# A helical minibinder for a bacterial Gcp-like protein

The target, a bacterial Gcp-like domain-containing protein: MKNLIVDATRDKIFLTLIVSENIYTCTHENSKINFEKLMILINDFLKVNSSTLDQINIIYVNRGPGSFAGIRNSLATIKALFLTKKINYYCFSFEDFKGFKEVKYEEVPSLCEKFKIKKNLINPIYLS

The starting design, a 64-residue minibinder: NSDEIIKIVLDQFKEVSKLLVKYALKNSSKKKKKKVRKFFKKLIKAFKKSSKKSADNVEEVLTQ

Co-folded model of the target and the binder:
């Protein structure tokens, strides 16, 4: 079971892949160009870690707050993957996890379950 | 300089769509590729409607 966490909201783009008990991470600059080529960044990250998009069970994507360009492009990318490849996703915010501080990306799947984050639902977002 | 920002966002949506088709849907049917292009055309149209409401319009398409 392989889960992908995508966070384009912060001072870098963070990608995390969870394969059973193993956790893989990479980062990229939060630049206009990297937001545009997020699909390439994901594809390359999966390939380096012996994985494909077809093997991903769930994607967790940070819906903000944070970089508007990052939120816009990452949510559009994940929504398009759901519409075409049927990859289920959860939109999370660290603010959803009340009582939990300094949450690590590998904790996001269990916290989404604990706080009953709804599957395949993009909650209201603030884009400027 | 809102016109320049609008052009940047529109170009970003076009590039994201192109790369999705190329890297995620390379071996997928023409129907699925057309679905991505149609989805991003909707996002582009929603963003163009009004600079004041462009974020709300994009959010509406994303939440469908």
């Amino acid at each position: 079971m392989k889960n992908l966490i995508v966070d384009a909201t912060r001072d870098k783009i963070f990608l995390t892949l969870i394969v059973s008990e193993n956790i893989y991470t990479c980062t990229h600059e939060n630049s206009k160009i990297n937001f545009e080529k997020l699909m390439i960044l994901i594809n390359d990250f999966l390939k380096v870690n012996s994985s494909t998009l077809d093997q991903i069970n769930i994607i967790y994507v940070n819906r903000g707050p944070g970089s508007f360009a990052g939120i816009r492009n990452s949510l559009a990318t994940i929504k398009a993957l759901f519409l075409t490849k049927k990859i289920n996703y959860y939109c999370f915010s660290f603010e959803d996890f009340k009582g939990f501080k300094e949450v690590k990306y590998e904790e996001v799947p269990s916290l989404c379950e604990k706080f009953k984050i709804k599957k395949n639902l993009i909650n209201p977002i603030y884009l400027s | 300089n809102s016109d320049e920002i609008i052009k940047i966002v529109l170009d970003q949506f076009k590039e994201v769509s192109k790369l999705l088709v190329k890297y995620a849907l390379k071996n997928s049917s023409k129907k699925k590729k057309k679905k991505v292009r149609k989805f991003f055309k909707k996002l582009i149209k929603a963003f163009k409607k009004s600079s004041k409401k462009s974020a709300d319009n994009v959010e509406e398409v994303l939440t469908q």

The site comprised two largely helical stretches of the target, around Lys32 to Ile40 and Arg72 to Lys85, and a loop near its C terminus. Binder helix 1 lay along both stretches, helix 2 rested on the second, and helix 3 reached the loop. All structures and outcomes described here were computed, and none was measured.

## The end of helix 3

The first design carried L43K/L62F. Binder Leu43 had only grazed target Ala76, while Leu62 had rested against target Leu75, Ala76 and Ile122, with its backbone hydrogen-bonded to Lys79. The pair was predicted to be strongly unfavorable, and the variant could not be placed reliably on the target. A charge at position 43 may have disturbed the binder's core, or the ring at 62 may have been too bulky.

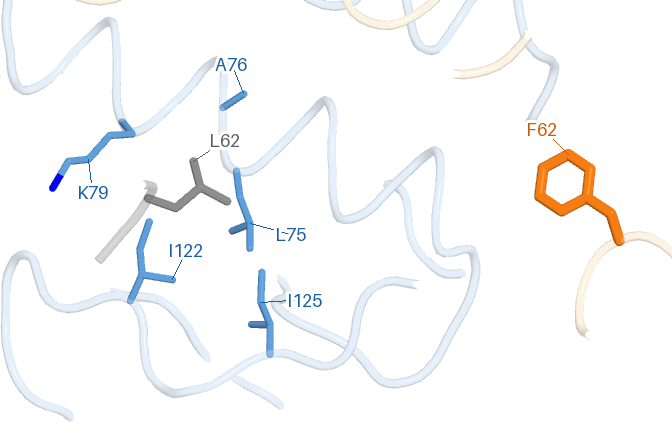
L62F laid onto the earlier pose near target Leu75, Ala76 and Ile122, with the old side chain gray, the new one orange and target residues blue. Each close-up shows one of several predicted models, with close polar atoms joined by dashes; a bond that most other predictions lack is treated as absent in the text.

E59D/L62S changed the same leucine along with binder Glu59, which had touched target Pro124 and Ile125 and hydrogen-bonded to the Ile125 backbone. With these mutations, predicted binding weakened sharply, and no dependable pose emerged. Serine offers little to a hydrophobic patch, and aspartate has less reach than glutamate, so either could have contributed.

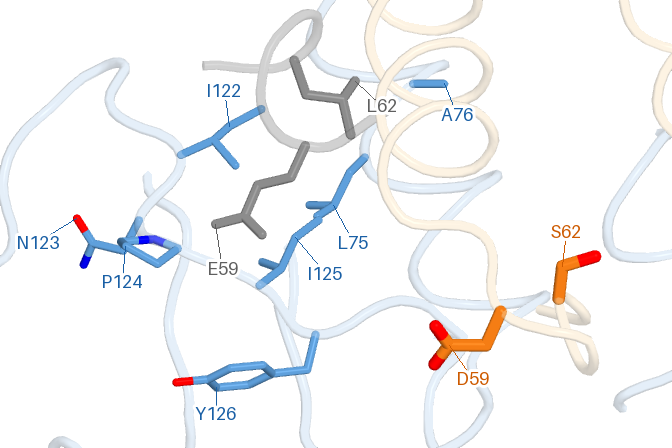
E59D/L62S laid onto the earlier pose, near target Leu75, Ala76 and Ile122 to Tyr126.

## Helix 1 and binder position 55

L20V shortened a helix 1 residue that had contacted target Met39, Thr77, Ala80 and Leu81. The resulting complex was predicted to be tighter than the starting one, and this became the best design so far. Val20 kept only Met39. Binder Gln12 gained a hydrogen bond to target Asn73, while binder Glu59 lost its bond to Ile125. The smaller side chain may have let helix 1 settle differently, although the contacts did not fully explain the gain.

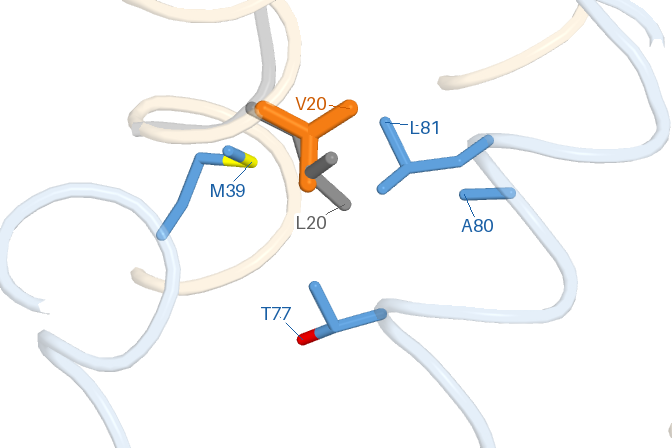
L20V beside target Met39, Thr77, Ala80 and Leu81.

L19G/A55D altered binder Leu19, which had lain against target Lys37 and Ile40, and helix 3 residue Ala55, which now touched target Phe68. In this variant the modelled interaction was greatly weakened, leaving no trustworthy pose. Glycine removes the side chain and tends to destabilize helices, making it a plausible cause, though the aspartate could also have contributed.

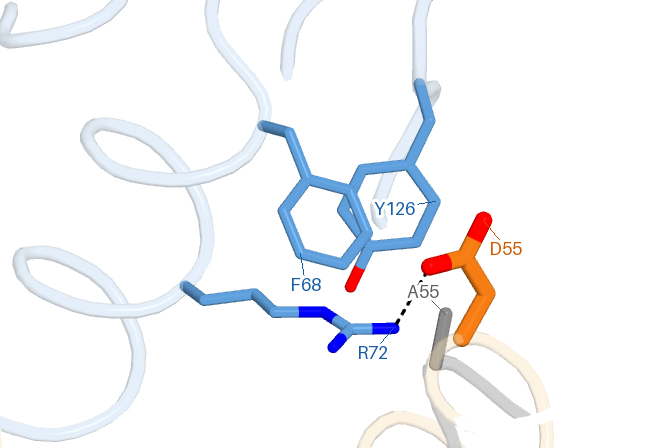
A55D with target Phe68, Arg72 and Tyr126.

V16M/V20Q replaced binder Val16, which had touched target Glu36, and Val20, next to target Met39. The combination was computed to be very unfavorable for binding, and the binder's position became uncertain. Both replacements were longer and might have crowded the interface, and glutamine also put a polar amide in a largely nonpolar spot.

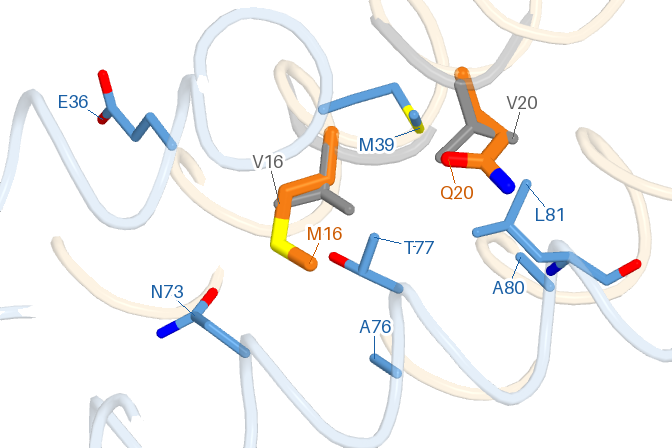
V16M/V20Q among target residues including Glu36, Met39, Thr77 and Leu81.

K18R/A55D paired a mutation at binder Lys18, which had no persistent target contact, with the replacement of Ala55 beside target Phe68. It had essentially no predicted effect and was not kept. Arg18 found no steady partner, while Asp55 formed a salt bridge with target Arg72 and touched Tyr126. The new ion pair perhaps only repaid the cost of taking a carboxylate out of water. This tolerance pointed to glycine as the likelier problem in L19G/A55D.

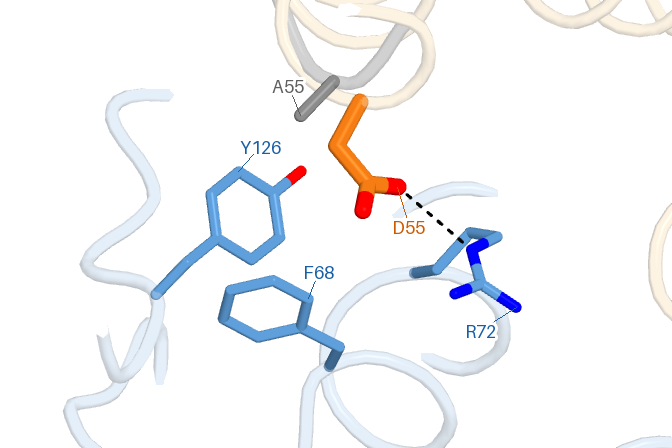
A55D near target Phe68, Arg72 and Tyr126.

L19D changed only the binder leucine that had covered target Lys37 and Ile40. With it, predicted binding fell steeply, and no reliable pose was found. Aspartate might seem a natural partner for Lys37, but leucine probably served by covering Ile40 and the hydrocarbon part of the lysine, which a short charged group does poorly.

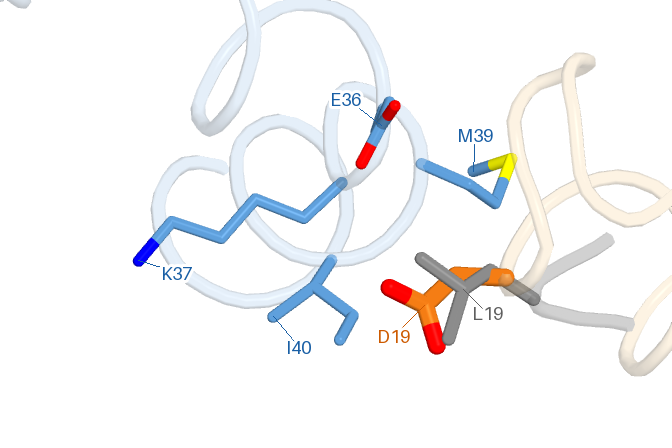
L19D beside target Glu36, Lys37, Met39 and Ile40.

## The target loop and the surroundings of Arg72

K18R/T63N combined the mutation at noncontacting binder Lys18 with one at Thr63, which had leaned on target Ile122 at the end of helix 3. The complex was expected to bind more tightly than the best design so far, and both mutations joined L20V in all later designs. Asn63 stayed against Ile122 and added a hydrogen bond to its backbone, while Arg18 again made no lasting contact. Loops often leave backbone groups free for an amide to pair with, so Asn63 was the likelier contributor, but it was never tested alone.

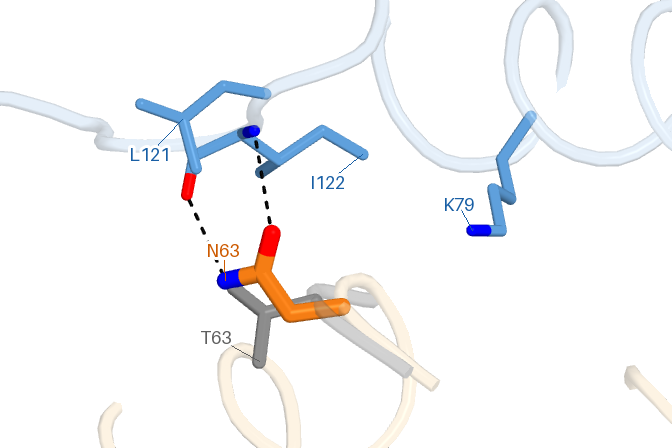
T63N with target Lys79, Leu121 and Ile122.

Q12M replaced a helix 1 glutamine that had touched target Glu36 and hydrogen-bonded to Arg72, Asn73 and the Lys32 backbone. In this variant the predicted interaction was much weaker. Met12 lay against target Lys32 and Glu36 without those bonds, and binder Phe47 and Ala55 lost target Phe68. Methionine is similar in size to glutamine, so the missing amide, which had linked the two target stretches, was the probable cause.

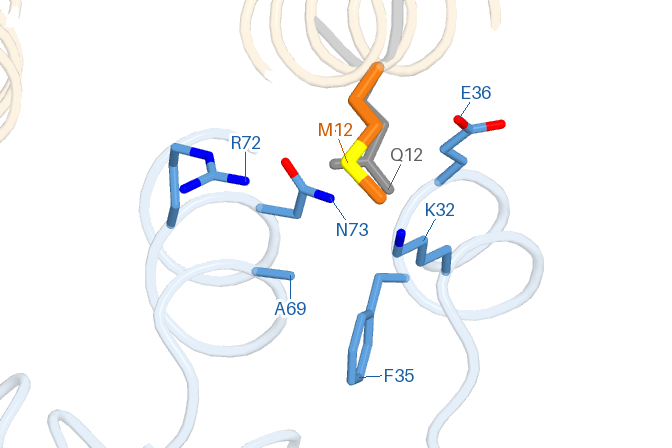
Q12M among target residues including Lys32, Glu36, Arg72 and Asn73.

## The patch around target Ile40 and the face of helix 3

Y23T/V36A shrank binder Tyr23, which had covered target Ile40, and helix 2 residue Val36, which only brushed target Ala80 and Thr84. The pair was computed to be unfavorable for binding. Thr23 scarcely reached target Met39 and Ile40, Ala36 grazed Thr84, and binder Gln12 lost its bonds to target Asn73 and the Lys32 backbone. Reduced nonpolar coverage was a reasonable explanation, though it could have arisen at either position.

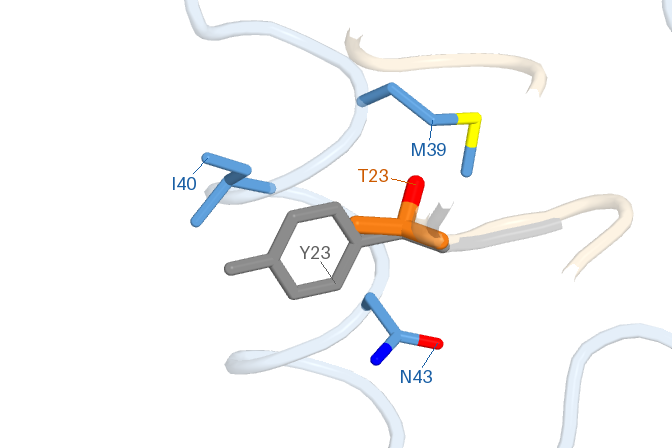
Y23T beside target Met39, Ile40 and Asn43.

L19G/A55D was then applied to the current best design, in which binder Leu19 touched target Lys37 and Ile40, and Ala55 touched Phe68 and Tyr126. The predicted effect was strongly unfavorable. Asp55 kept both aromatic neighbors and formed a salt bridge with target Arg72, but Gly19 made only glancing contact with target Met39. Binder Gln12 also lost its bonds to target Arg72 and the Lys32 backbone. The salt bridge apparently could not offset these losses.

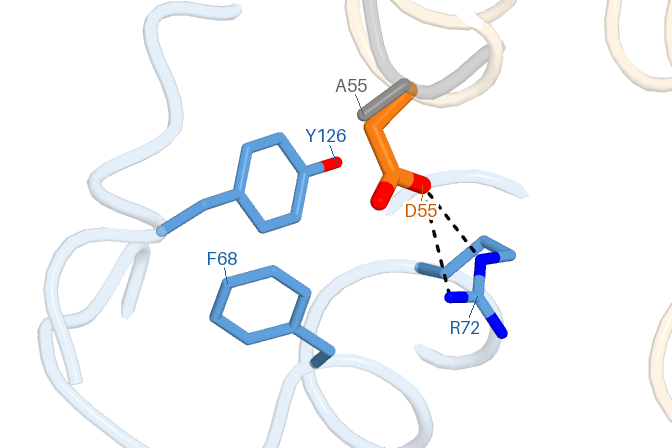
A55D alongside target Phe68, Arg72 and Tyr126.

L19G/K31E removed the same leucine from target Lys37 and Ile40 and reversed the charge of binder Lys31, a helix 2 residue without a regular target partner. With these mutations, modelled binding weakened greatly. Glu31 stayed out of steady contact, and Gly19 again just skimmed target Met39. Every replacement of Leu19 had accompanied a large loss, suggesting that its nonpolar bulk, and perhaps its preference for helices, mattered.

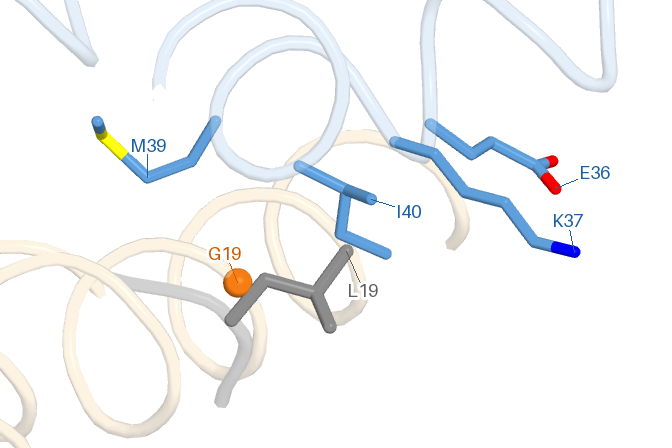
L19G near target Glu36, Lys37, Met39 and Ile40.

A55D/E59V changed two helix 3 residues, Ala55 against target Phe68 and Tyr126, and Glu59 against target Pro124. The complex was predicted to bind less tightly than the best design so far. Asp55 paired with target Arg72 and hydrogen-bonded to Tyr126, and Val59 retained Pro124, but neither Asp55 nor binder Phe47 held on to target Phe68. That loss, or valine's poorer helix propensity, may have outweighed the polar gains.

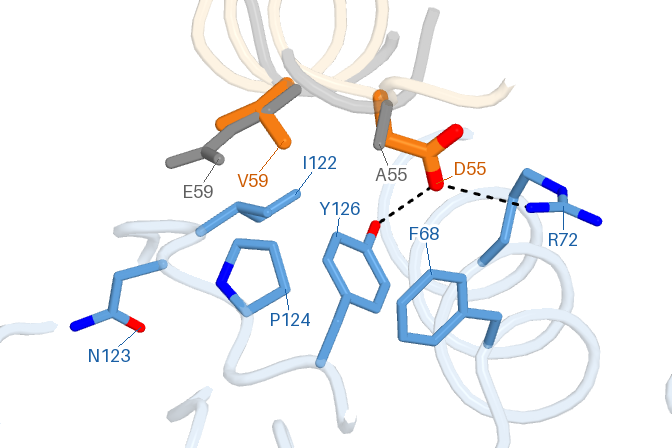
A55D/E59V with target residues including Phe68, Arg72, Pro124 and Tyr126.

Y23T/A55D replaced the binder tyrosine over target Ile40 and the alanine beside target Phe68 and Tyr126. The computed interaction was weakened. Thr23 once more fell short of Ile40, and Asp55 formed its salt bridge with target Arg72, while binder Gln12 lost its bond to that arginine. Both designs containing Y23T had lost ground, consistent with a need for a large side chain there, although the mutation was never isolated.

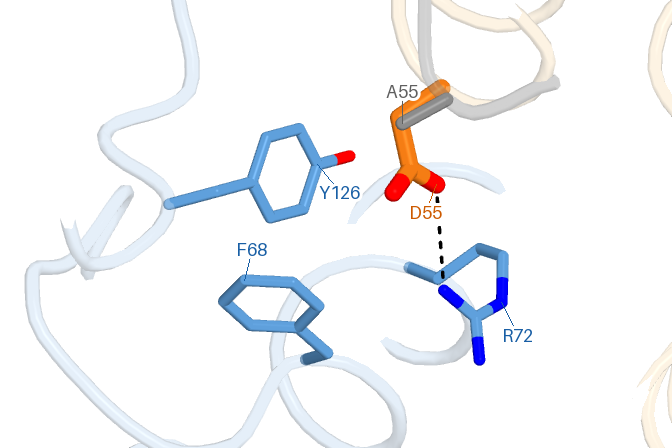
A55D next to target Phe68, Arg72 and Tyr126.

## Helix 2 and its neighbors

F39T replaced a helix 2 ring that had spanned target Ala76, Lys79, Ala80 and Leu83. It was predicted to be highly unfavorable for binding. Thr39 had no stable target contact, and helix 1 contacts shifted, with binder Phe13 moving from target Arg72 to Ala76. The small target alanines probably left a shallow nonpolar surface that a phenyl ring could cover and threonine could not.

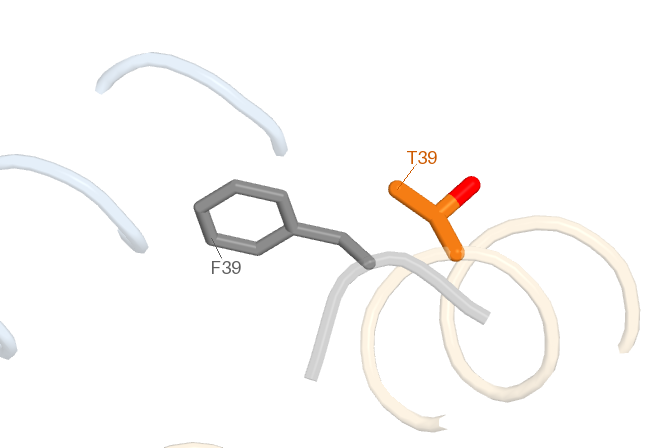
F39T with the old binder laid onto the new pose, where no target residue is close enough to be drawn.

L25K changed the loop after helix 1, where binder Leu25 had rested on target Thr84 and Lys85. The modelled effect was severely unfavorable. Lys25 made no consistent contact, and binder Lys35 lost its hydrogen bond to the target Leu83 backbone. The mutation removed nonpolar packing and added positive charge near target Lys85 and Lys86, both of which could have loosened this edge.

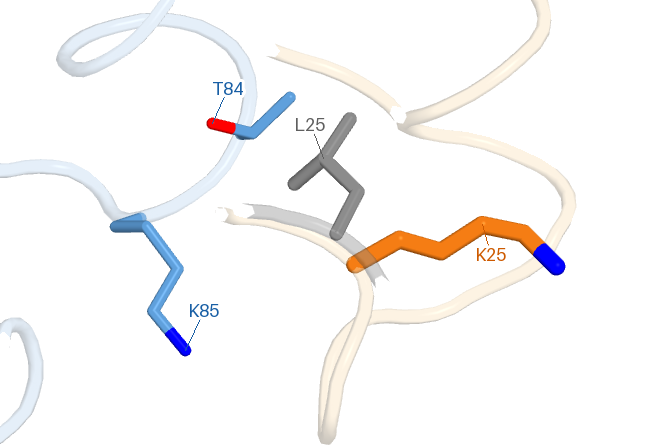
L25K with target Thr84 and Lys85.

V9W/F47E altered helix 1 residue Val9, which had touched target Arg72, and helix 2 residue Phe47, which had touched target Phe68. With this pair, expected binding dropped sharply. Trp9 lay against Arg72 with an added backbone hydrogen bond, and Glu47 formed a salt bridge to the same arginine in place of the aromatic contact. Crowding by tryptophan or loss of the phenylalanine's packing might have been responsible, as the new bonds alone did not explain the decline.

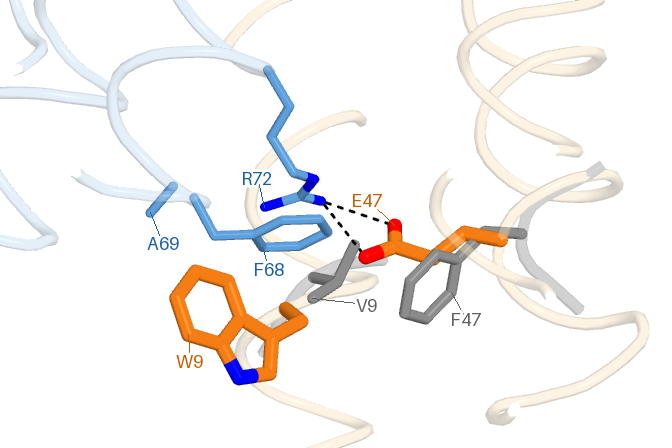
V9W/F47E around target Phe68, Ala69 and Arg72.

V36G removed the helix 2 side chain that lightly touched target Ala80 and Thr84. The complex was predicted to bind far less tightly than the best design so far. Gly36 still grazed Thr84, but distant contacts disappeared, including binder Phe47 with target Phe68 and binder Ala55 with target Tyr126. So little direct contact could hardly explain the result. Glycine more likely destabilized the helix or its packing, which fitted the milder loss when alanine occupied this position in Y23T/V36A.

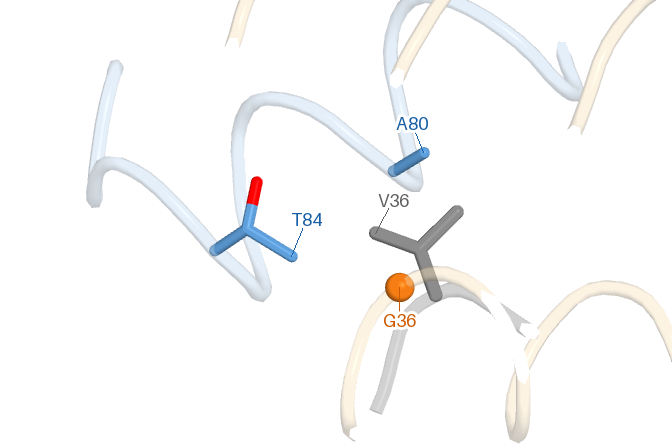
V36G beside target Ala80 and Thr84.

I5L/S50D changed binder Ile5 in helix 1 and Ser50 in the loop after helix 2, neither of which had a steady target contact. In this variant the predicted interaction was essentially preserved, and the mutations were not adopted. Both new residues also stayed clear of the target, presumably explaining the tolerance.

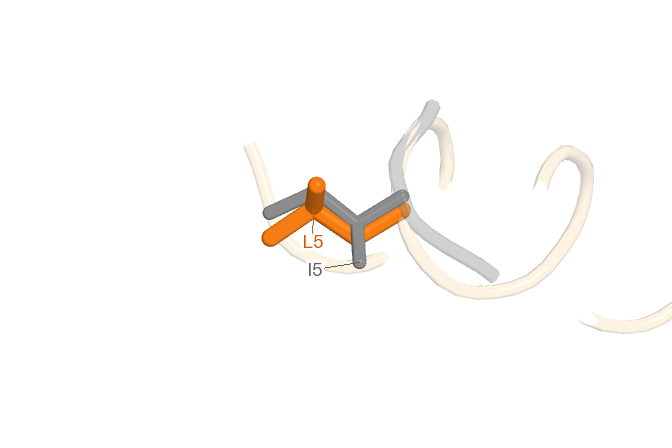
I5L, with no target residue close enough to be drawn.

## The resulting interface

The best design overall carried K18R/L20V/T63N. It was predicted to bind far better than the starting design, with a confidently modelled interface.

Its sequence: NSDEIIKIVLDQFKEVSRLVVKYALKNSSKKKKKKVRKFFKKLIKAFKKSSKKSADNVEEVLNQ

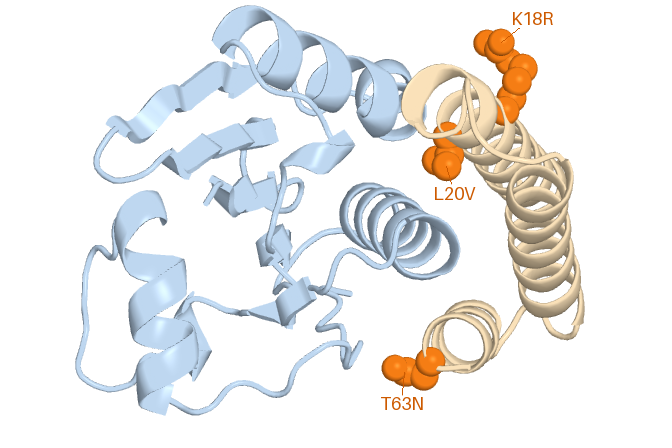
The whole final complex, with the target pale blue, the binder pale orange and the side chains that differ from the start as orange spheres.

The predictions favored nonpolar coverage of the target helices: binder Leu19 over target Lys37 and Ile40, Phe39 over target Ala76 to Leu83, and Leu25 against target Thr84 and Lys85. At binder position 20, beside target Met39, compact valine was preferred to leucine. Evidence from paired mutations also supported keeping binder Tyr23, Phe47 and Leu62. Among polar groups, the predictions favored a glutamine at binder position 12 to link target Lys32, Arg72 and Asn73 and, less certainly, an asparagine at 63 to meet the target Ile122 backbone.

They disfavored glycine at binder positions 19 and 36, and charged or small polar residues in place of the main hydrophobic contacts. No design that added a salt bridge to target Arg72 improved predicted binding, so the models gave no reason to trade packing for one.